# An antibody against an Xre/MbcA/ParS-like antitoxin

A tryptophan, set in a helix among hydrophobic neighbours, is the landmark of this binding site. It belongs to an antitoxin protein containing an Xre/MbcA/ParS-like toxin-binding domain, and the binder was an antibody Fv. All the structures and binding effects described here were computed, and none was measured.

The target, possibly one domain of the protein: MKPSPFSTVPEMDALEFGYGPSFNARKVAEWMELDKKEVSRISAVAPASVRYDDHIPRAVRDRLEEIGSIANLVAQVFNGDVGKTALWFRASNPMLGDVSPRDMVRLGRHEKLRKSIRSAMASKVQLQTAP

The starting antibody: VH: EVQLQQSGPELVKPGASVKVSCKASGYTFTGYVMYWVKQSHGKSLEWIGYINPDDGETSYNQKFKGKATLTVDKSSSTAFMHLNSLTSEDSAVYYCARSEIFGLPAAYYWGQGTSVTVSS VL: DIVLTQSPASLAVSLGQRATISCKASQSYNGDGARLLNWYQQKPGQPPKLLIYAASYRGSAIPARFSGSGSGTDFTLNIHPVQEEDAATYYCQQTRNTVVTFGGGTKLEIK

Predicted structure:
Amino acid sequence: MKPSPFSTVPEMDALEFGYGPSFNARKVAEWMELDKKEVSRISAVAPASVRYDDHIPRAVRDRLEEIGSIANLVAQVFNGDVGKTALWFRASNPMLGDVSPRDMVRLGRHEKLRKSIRSAMASKVQLQTAP
Amino acid sequence: EVQLQQSGPELVKPGASVKVSCKASGYTFTGYVMYWVKQSHGKSLEWIGYINPDDGETSYNQKFKGKATLTVDKSSSTAFMHLNSLTSEDSAVYYCARSEIFGLPAAYYWGQGTSVTVSS
Amino acid sequence: DIVLTQSPASLAVSLGQRATISCKASQSYNGDGARLLNWYQQKPGQPPKLLIYAASYRGSAIPARFSGSGSGTDFTLNIHPVQEEDAATYYCQQTRNTVVTFGGGTKLEIK
Repeated sequence: MKPSPFSTVPEMDALEFGYGPSFNARKVAEWMELDKKEVSRISAVAPASVRYDDHIPRAVRDRLEEIGSIANLVAQVFNGDVGKTALWFRASNPMLGDVSPRDMVRLGRHEKLRKSIRSAMASKVQLQTAP
Repeated sequence: EVQLQQSGPELVKPGASVKVSCKASGYTFTGYVMYWVKQSHGKSLEWIGYINPDDGETSYNQKFKGKATLTVDKSSSTAFMHLNSLTSEDSAVYYCARSEIFGLPAAYYWGQGTSVTVSS
Repeated sequence: DIVLTQSPASLAVSLGQRATISCKASQSYNGDGARLLNWYQQKPGQPPKLLIYAASYRGSAIPARFSGSGSGTDFTLNIHPVQEEDAATYYCQQTRNTVVTFGGGTKLEIK
């Protein structure tokens, strides 16, 4: 059985988004290639309210933290390989109905994406066999 | 480990149907898409379609719509491909295949192939 | 639809030398999705084996002598140094749309 089969928090910040006071919301949005209109939509805030500085709305920060957590979880599956993680988010995925994970985020479906990731992790015998 | 065991060779007459099976083991069957691929003798590979075994949703290459039907049986961890109205052009080796990680569209695990020969 | 053209159709390479196989897509893709170009090896009587996915990533347990490169419409598989067990047919495959397309194959022989 898996040591932590259903963790919703990654063990490492492989993508270097930061934690707590050091969390870099802008880096998450840029890594996911989300423009301010998309961030507005997925955070349910007005477009003019989208900002990533000390005045970041709580809804924007919380949503980008959730998205960054999902990305780091996938990076953990790929043993910290940033390139494979980025590719996985950009590629159409048949298990997601032929949309990419990034497009699921753009459509505001990050929780459905997290559930799909959790299910895939739970159903997998430990991925890290040697090498 | 991960294995895809296909049913044995089929020798059939034109106009008949055939059902090829692909039994999966060594992984959680419903967590990965199953692809089906055709290879005629001495020719390249052709994608037929895929099936999501969790919900049964399929996607077909347009060339194979009406020719191939993909299904799964979750309780036996088995995928099936049904070919109807066989002609000599359907003679080929047919493979099932699965991706390695998170459904990335690259087929890492392959069945051994099932030879289908359509002859009078 | 995208056609993948492989070249050469066959080649013979001396043991220890470099084999270079080309795959050319009929259309460039500049959209915001990823082009996934994969390479497979197939020996007679065996299923295909994934070598390279997404142009340049080696599949699990694939030796470093296999490398892939390229972007846009032009992709290359390199095998160096070529070993006897590398005699096979090599196929490229793209996955950019809902339909998967394979190249026609390149047969590698060892001189």

HC and LC mark residues of the heavy and light chains, numbered sequentially along each, and residues without a prefix belong to the target. Each variant was made from the best design so far, the incumbent, and compared with it.

At the outset, HC Phe102 in CDR-H3 lay against that tryptophan, Trp88, and against Val77, Phe78, Ile117, Ala120 and Met121. CDR-H1 and CDR-H2 met the target loop carrying Pro94, Met95 and Asp98. The light chain covered the helix from Lys84 to Arg90 and reached Arg102 and Arg106.

## 1. HC Tyr35→Leu and LC Asp32→Pro

HC Tyr35, in CDR-H1, only grazed Pro94. LC Asp32, in CDR-L1, made a backbone hydrogen bond to Arg102 and a salt bridge with Arg106.

The variant was predicted to bind far worse, and the starting design stayed. No reliable pose emerged. Proline removes a negative charge beside the arginines and constrains the backbone, but losing the aromatic ring at HC 35 could also have mattered.

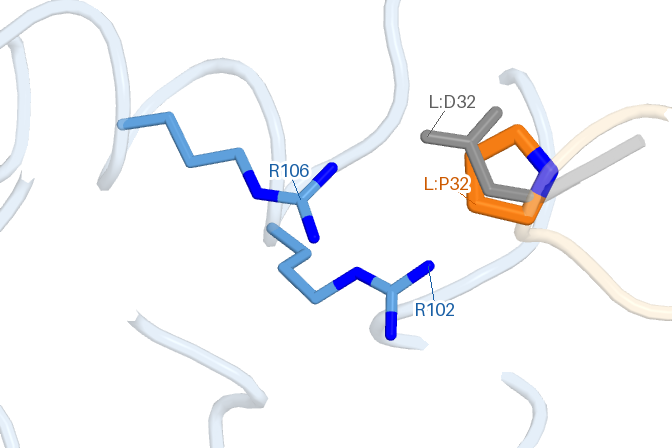
LC Asp32→Pro beside target Arg102 and Arg106, with the old side chain gray, the new one orange and the target's residues blue. In every panel, a dashed line is a polar contact in that particular model; only those that persist from model to model count as bonds in the text.

## 2. HC Tyr35→Gln and HC Asn52→Thr

Here the tyrosine at the edge of Pro94 became a flexible, polar glutamine. HC Asn52, in CDR-H2, had rested on Met95.

This pair came out far behind in the prediction and was dropped. The antibody could not be placed with confidence. Both variants lacking HC Tyr35 had fared badly, so its ring may support the surrounding loops, although it was never changed alone.

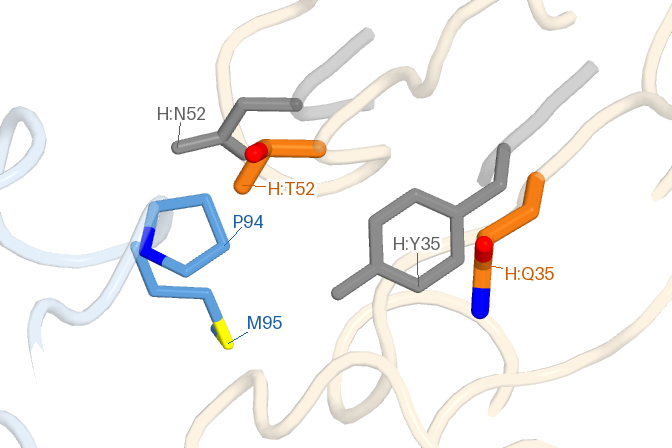
HC Asn52→Thr and HC Tyr35→Gln with target Pro94 and Met95.

## 3. HC Tyr50→Gly and LC Gly33→Asn

HC Tyr50, in CDR-H2, did two jobs, packing against Pro94 and hydrogen bonding to Asp98. LC Gly33, in CDR-L1, just brushed Arg90.

Binding was predicted to be weaker, so neither swap was kept. The pose was again uncertain. Glycine can do neither of the tyrosine's jobs, which is a plausible cost, and the asparagine may also have restricted CDR-L1.

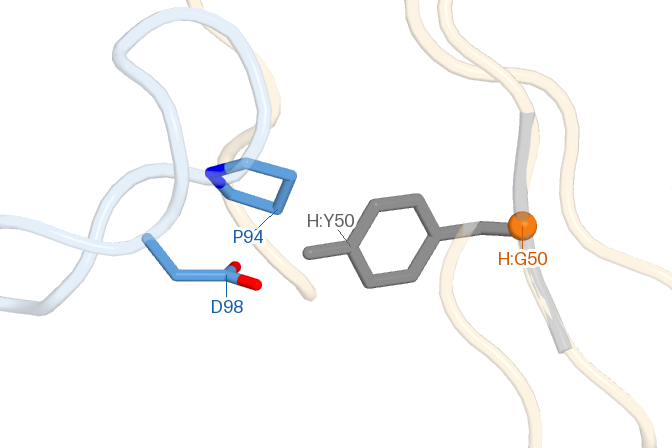
HC Tyr50→Gly near target Pro94 and Asp98, with the variant laid onto the earlier design's pose.

## 4. HC Tyr50→Trp and LC Asp32→Tyr

Both positions now received aromatic replacements. HC Tyr50 had engaged Pro94 and Asp98, while LC Asp32 had held Arg102 and Arg106.

The prediction put the variant far behind the starting design, which remained the incumbent. There was no trustworthy pose to inspect. Tryptophan is bulkier than tyrosine and lacks its hydroxyl, and tyrosine cannot form aspartate's salt bridge. Either loss would fit the earlier results at these positions.

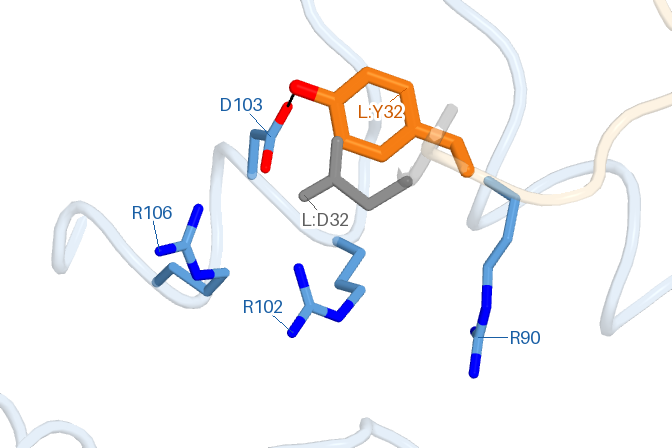
LC Asp32→Tyr among target Arg90, Arg102, Asp103 and Arg106.

## 5. HC Tyr32→Leu and HC Gly103→Trp

HC Tyr32, in CDR-H1, made glancing contact with Met95 and Lys124. HC Gly103, in CDR-H3, skimmed Asn93 and Pro94.

Predicted binding was about the same, and the incumbent stood. The pose shifted, with the tryptophan settling against Phe78 and the leucine still only brushing Met95. There was evidently room for a large ring at HC 103, but the added contact brought the pair no net gain.

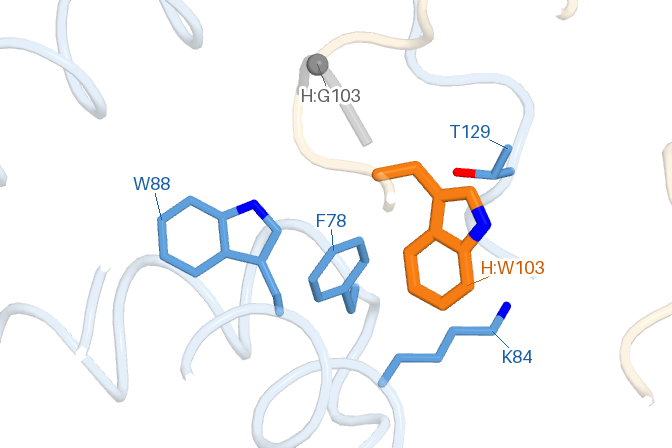
HC Gly103→Trp with target Phe78, Lys84, Trp88 and Thr129, the old binder laid onto the new pose.

## 6. HC Tyr32→Phe and HC Ile101→Pro

The first swap removed the hydroxyl from the ring bordering Met95 and Lys124. The second replaced a CDR-H3 isoleucine that leaned on Phe78.

The variant was predicted to bind more tightly and became the incumbent. The proline kept the Phe78 contact, and the phenylalanine lightly touched Met95 and Leu127. HC Leu104 gained packing on Lys84, while HC Asn52 lost Met95 and HC Phe102 lost Phe78. Proline may have steadied the loop, but these mixed changes did not clearly explain the gain.

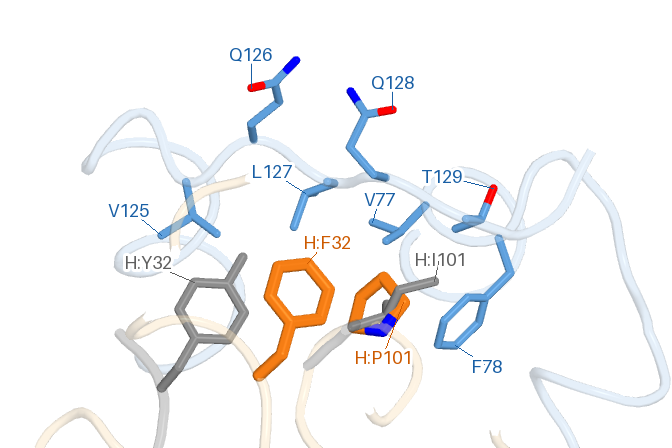
HC Ile101→Pro and HC Tyr32→Phe with target Val77, Phe78 and the stretch from Val125 to Thr129.

## 7. HC Gly26→His and HC Val33→Leu

Both swaps lay in CDR-H1. HC Gly26 had no steady partner on the target, whereas HC Val33 sat against Pro94 and Met95.

This variant was predicted to bind worse and was set aside. The histidine found no partner, and the leucine kept the valine's contacts. HC Phe102 regained Phe78, but HC Tyr50 lost its hydrogen bond to Asp98. The longer leucine may have nudged the target loop, or CDR-H1 may have needed glycine's flexibility.

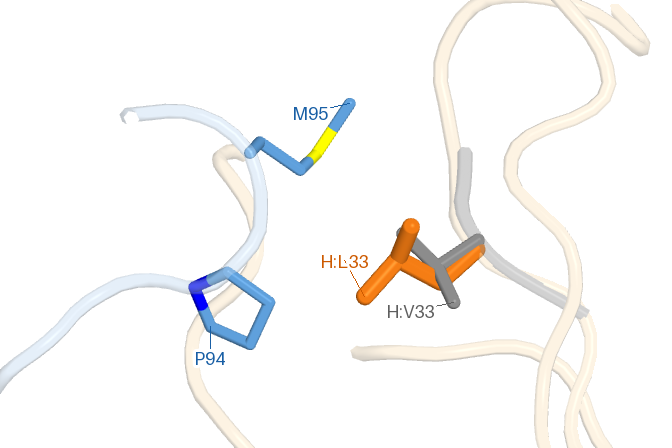
HC Val33→Leu against target Pro94 and Met95, the old binder laid onto the new pose.

## 8. HC Tyr27→Asp and HC Glu57→Arg

Neither HC Tyr27 in CDR-H1 nor HC Glu57 in CDR-H2 touched the target consistently. One swap introduced a negative charge, and the other reversed one.

The pair came out far ahead in the prediction, and both swaps were carried forward. In a shifted pose, the arginine formed a salt bridge with Asp98, hydrogen bonded to the Pro94 backbone and packed on Gly97. The aspartate lay against Leu127, HC Pro101 met Ser123 and Leu127, and HC Asn52 recovered Met95. Replacing a negative charge with a positive one near Asp98 is an attractive explanation, though the swaps were not separated.

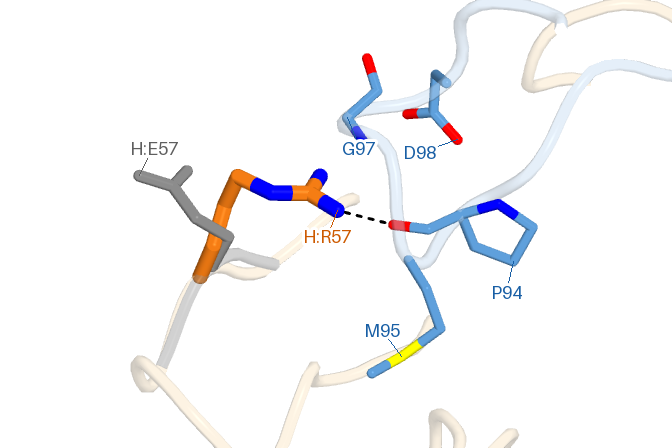
HC Glu57→Arg with target Pro94, Met95, Gly97 and Asp98, the old binder laid onto the new pose.

## 9. HC Gly31→Ser and HC Pro101→Phe

HC Gly31, in CDR-H1, barely reached Met95 and Ser123. HC Pro101 was resting on Ser123 and Leu127.

The variant was predicted to bind more weakly, leaving the incumbent in place. Yet the serine hydrogen bonded to Ser123, and the phenylalanine packed among Trp88, Met95, Leu96, Ser116, Ile117 and Ala120, with a backbone hydrogen bond to Trp88. Elsewhere, HC Thr28 lost its hydrogen bond to Gln126, HC Phe102 left Val74, and LC Asp32 stopped packing on Arg90. The costs of rearranging, perhaps including the loss of a flexible glycine, apparently outweighed the new contacts.

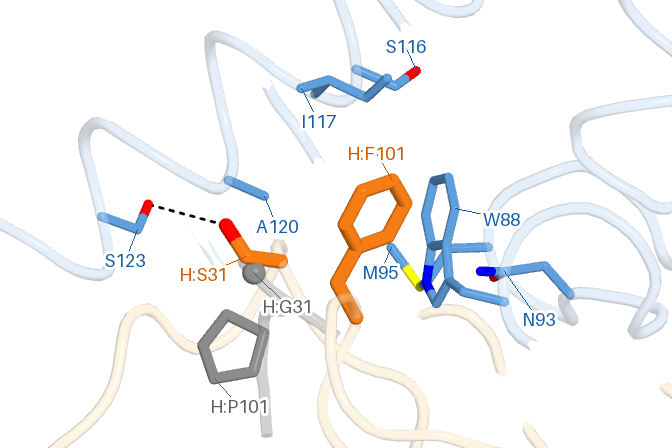
HC Pro101→Phe and HC Gly31→Ser with target Trp88, Asn93, Met95, Ser116, Ile117, Ala120 and Ser123.

## 10. HC Phe102→Leu and LC Tyr57→Phe

HC Phe102 occupied the hydrophobic patch of Val74, Val77, Phe78, Trp88, Ile117, Ala120 and Met121. LC Tyr57, in CDR-L2, packed on Lys84 and hydrogen bonded to its backbone.

The prediction showed little difference, so the incumbent was retained. Leucine held most of the patch but missed Val74 and Phe78, and LC Phe57 kept its packing without the hydrogen bond. HC Glu100 gained a salt bridge with Lys124, and HC Pro101 reached Ala120, possibly compensating. The patch seemed to accept an aliphatic side chain as well as an aromatic one.

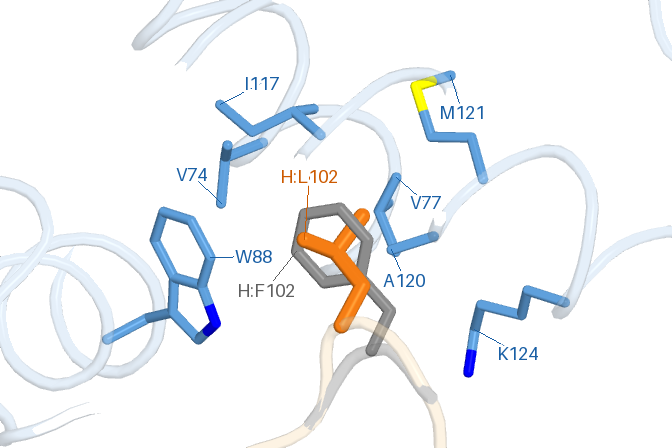
HC Phe102→Leu with target Val74, Val77, Trp88, Ile117, Ala120, Met121 and Lys124.

## 11. HC Pro101→Phe and HC Gly103→Lys

These swaps flanked HC Phe102. The proline had lain against Ser123 and Leu127, and the glycine had grazed Phe78 and Trp88.

Predicted to bind better, this variant took over as the incumbent. HC Phe101 made a backbone hydrogen bond to Trp88 and nestled among Trp88, Asn93, Met95, Leu96, Ser116, Ile117 and Ala120. The lysine hardly touched Trp88. HC Asp27 let go of Leu127, and HC Thr28 lost its bond to Gln126.

The ring appeared to suit this largely hydrophobic pocket, but it had sat much the same way in variant 9, with the opposite outcome. The accompanying swap therefore mattered: the serine may have hurt there, the lysine may have helped here, or both.

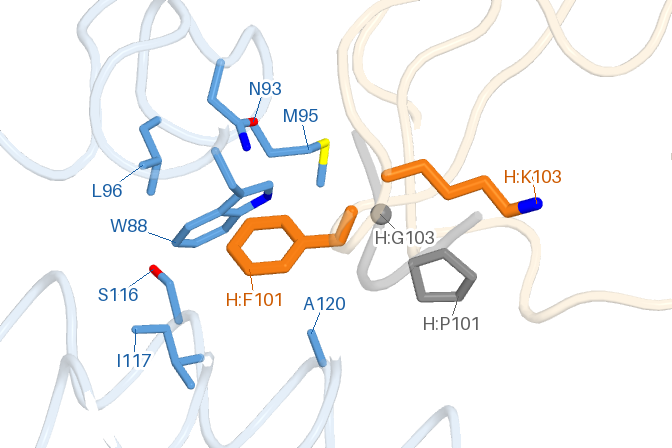
HC Pro101→Phe and HC Gly103→Lys with target Trp88, Asn93, Met95, Leu96, Ser116, Ile117 and Ala120.

## 12. HC Gly26→Tyr and LC Thr98→Tyr

HC Gly26 now lay just within reach of Leu127. LC Thr98, in CDR-L3, packed against the target's Asp98.

Much weaker binding was predicted, and both swaps were discarded. LC Tyr98 kept the packing and added a hydrogen bond to the Asp98 backbone, while HC Tyr26 made no steady contact. HC Phe32, however, lost the packing it had by then acquired on Pro94 and Met95. As in variant 7, replacing HC Gly26 may have distorted CDR-H1, although crowding by the light-chain tyrosine was also possible.

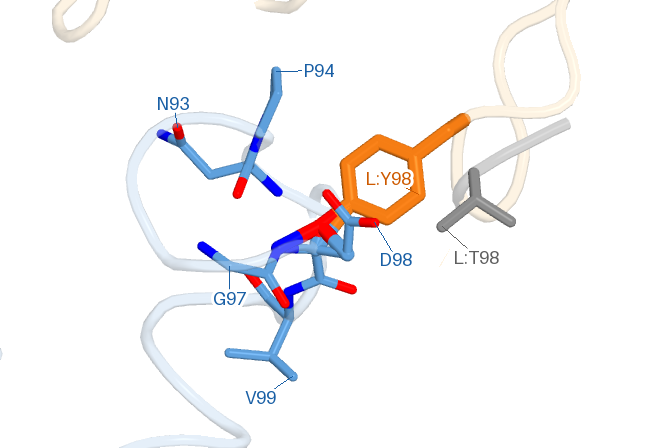
LC Thr98→Tyr with target Asn93, Pro94, Gly97, Asp98 and Val99.

## 13. HC Arg57→Gln and HC Lys103→Leu

Each swap removed a positive charge. HC Arg57 had bonded to Asp98 and the Pro94 backbone, and HC Lys103 had only skirted Trp88.

The variant fell far behind in the prediction and was not kept. Glutamine made no lasting contact, leucine remained at the fringe of Trp88, and HC Phe32 came away from Pro94 and Met95. HC Asp27 regained Leu127, and LC Asp32 gained backbone hydrogen bonds to Arg90 and Arg102 while escaping the like charge of Glu33. Those gains did not make up the difference. Lost attraction to Asp98 was a likely contributor, though the lysine may have counted too.

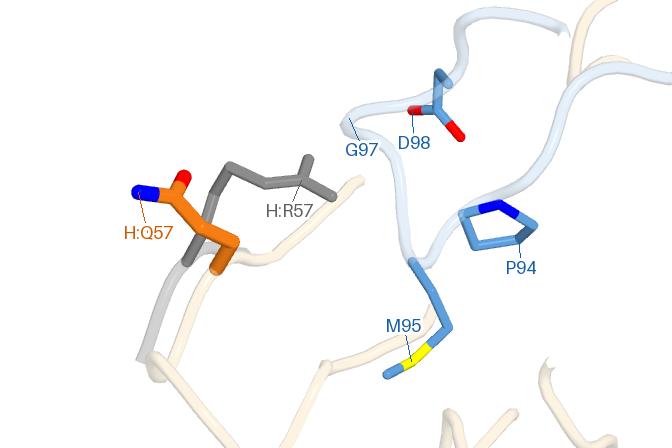
HC Arg57→Gln with target Pro94, Met95, Gly97 and Asp98.

## 14. LC Arg35→Ile and LC Asn97→His

LC Arg35, in CDR-L1, made only a passing contact with Leu87. LC Asn97, in CDR-L3, did the same with Ser92.

This pair came out roughly level in the prediction, and the incumbent stayed. Isoleucine still just brushed Leu87, and histidine had no steady partner. Both positions seemed too peripheral for these swaps to matter much.

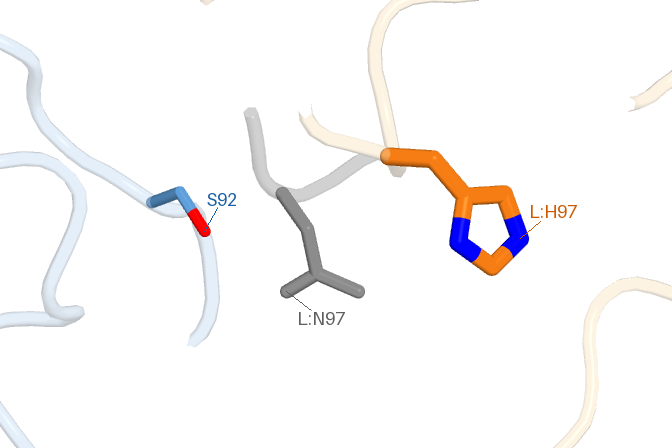
LC Asn97→His near target Ser92.

## 15. HC Phe32→Tyr and HC Arg57→Lys

HC Phe32, packed on Pro94 and Met95, had its hydroxyl restored. HC Arg57, the partner of Asp98 and the Pro94 backbone, gave way to another positive residue.

Predicted binding was essentially unchanged, and neither swap was adopted. The tyrosine preserved the ring's packing, and HC Leu104 picked up Lys84, but the lysine made no steady contact. Arginine's particular bonds thus appeared dispensable. Taken with variants 8 and 13, this suggested that a positive charge near Asp98 mattered more than a fixed salt bridge.

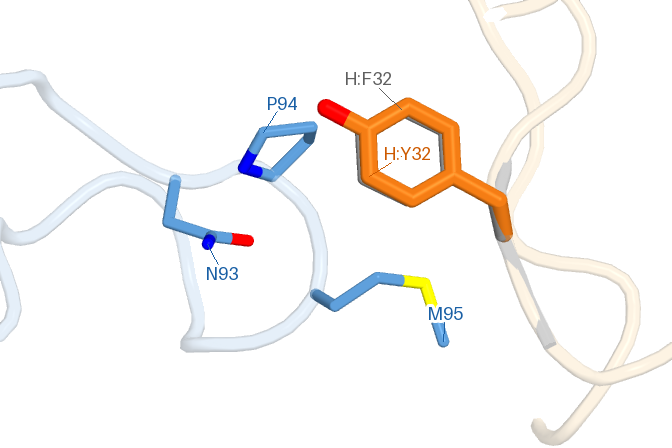
HC Phe32→Tyr with target Asn93, Pro94 and Met95.

## What the target wants

The best design was variant 11, which had a confidently modelled interface and was predicted to bind far better than the start. It differed from the start by HC Tyr27→Asp, Tyr32→Phe, Glu57→Arg, Ile101→Phe and Gly103→Lys.

Its sequence: VH: EVQLQQSGPELVKPGASVKVSCKASGDTFTGFVMYWVKQSHGKSLEWIGYINPDDGRTSYNQKFKGKATLTVDKSSSTAFMHLNSLTSEDSAVYYCARSEFFKLPAAYYWGQGTSVTVSS VL: DIVLTQSPASLAVSLGQRATISCKASQSYNGDGARLLNWYQQKPGQPPKLLIYAASYRGSAIPARFSGSGSGTDFTLNIHPVQEEDAATYYCQQTRNTVVTFGGGTKLEIK

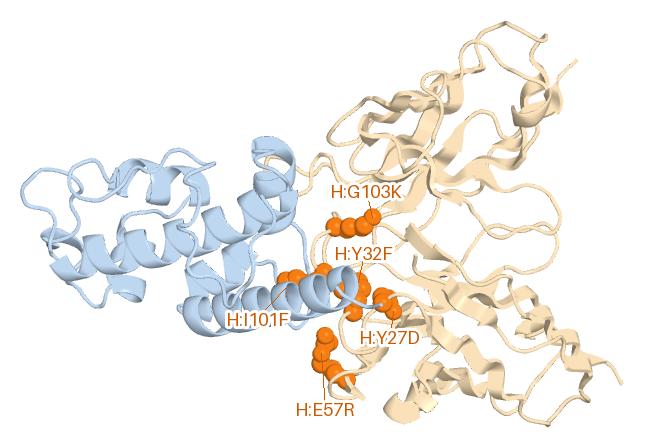
The whole final complex, with the target pale blue, the binder pale orange and the side chains that differ from the start as orange spheres.

The predictions favored hydrophobic CDR-H3 side chains around Trp88. Phenylalanine at HC 101 reached toward Met95, Leu96 and Ile117, though its benefit depended on the accompanying swap. Phenylalanine or leucine at HC 102 covered Val77, Ala120 and Met121, and HC Leu104 lay on Leu87 and Trp88.

Along the loop from Pro94 to Asp98, they favored an aromatic ring at HC 32, valine at HC 33, tyrosine at HC 50 and a positive charge at HC 57. On the light chain, the best design kept LC Asp32 paired with Arg90 and Arg102, and LC Tyr53 and LC Tyr57 against Lys84.

Because swaps came in pairs, the cautions are tentative. The predictions argued against replacing HC Gly26, HC Tyr35, HC Tyr50 or LC Asp32, against removing the positive charges at HC 57 and HC 103 together, and against gaining a new contact at the expense of the packing on Pro94 and Met95.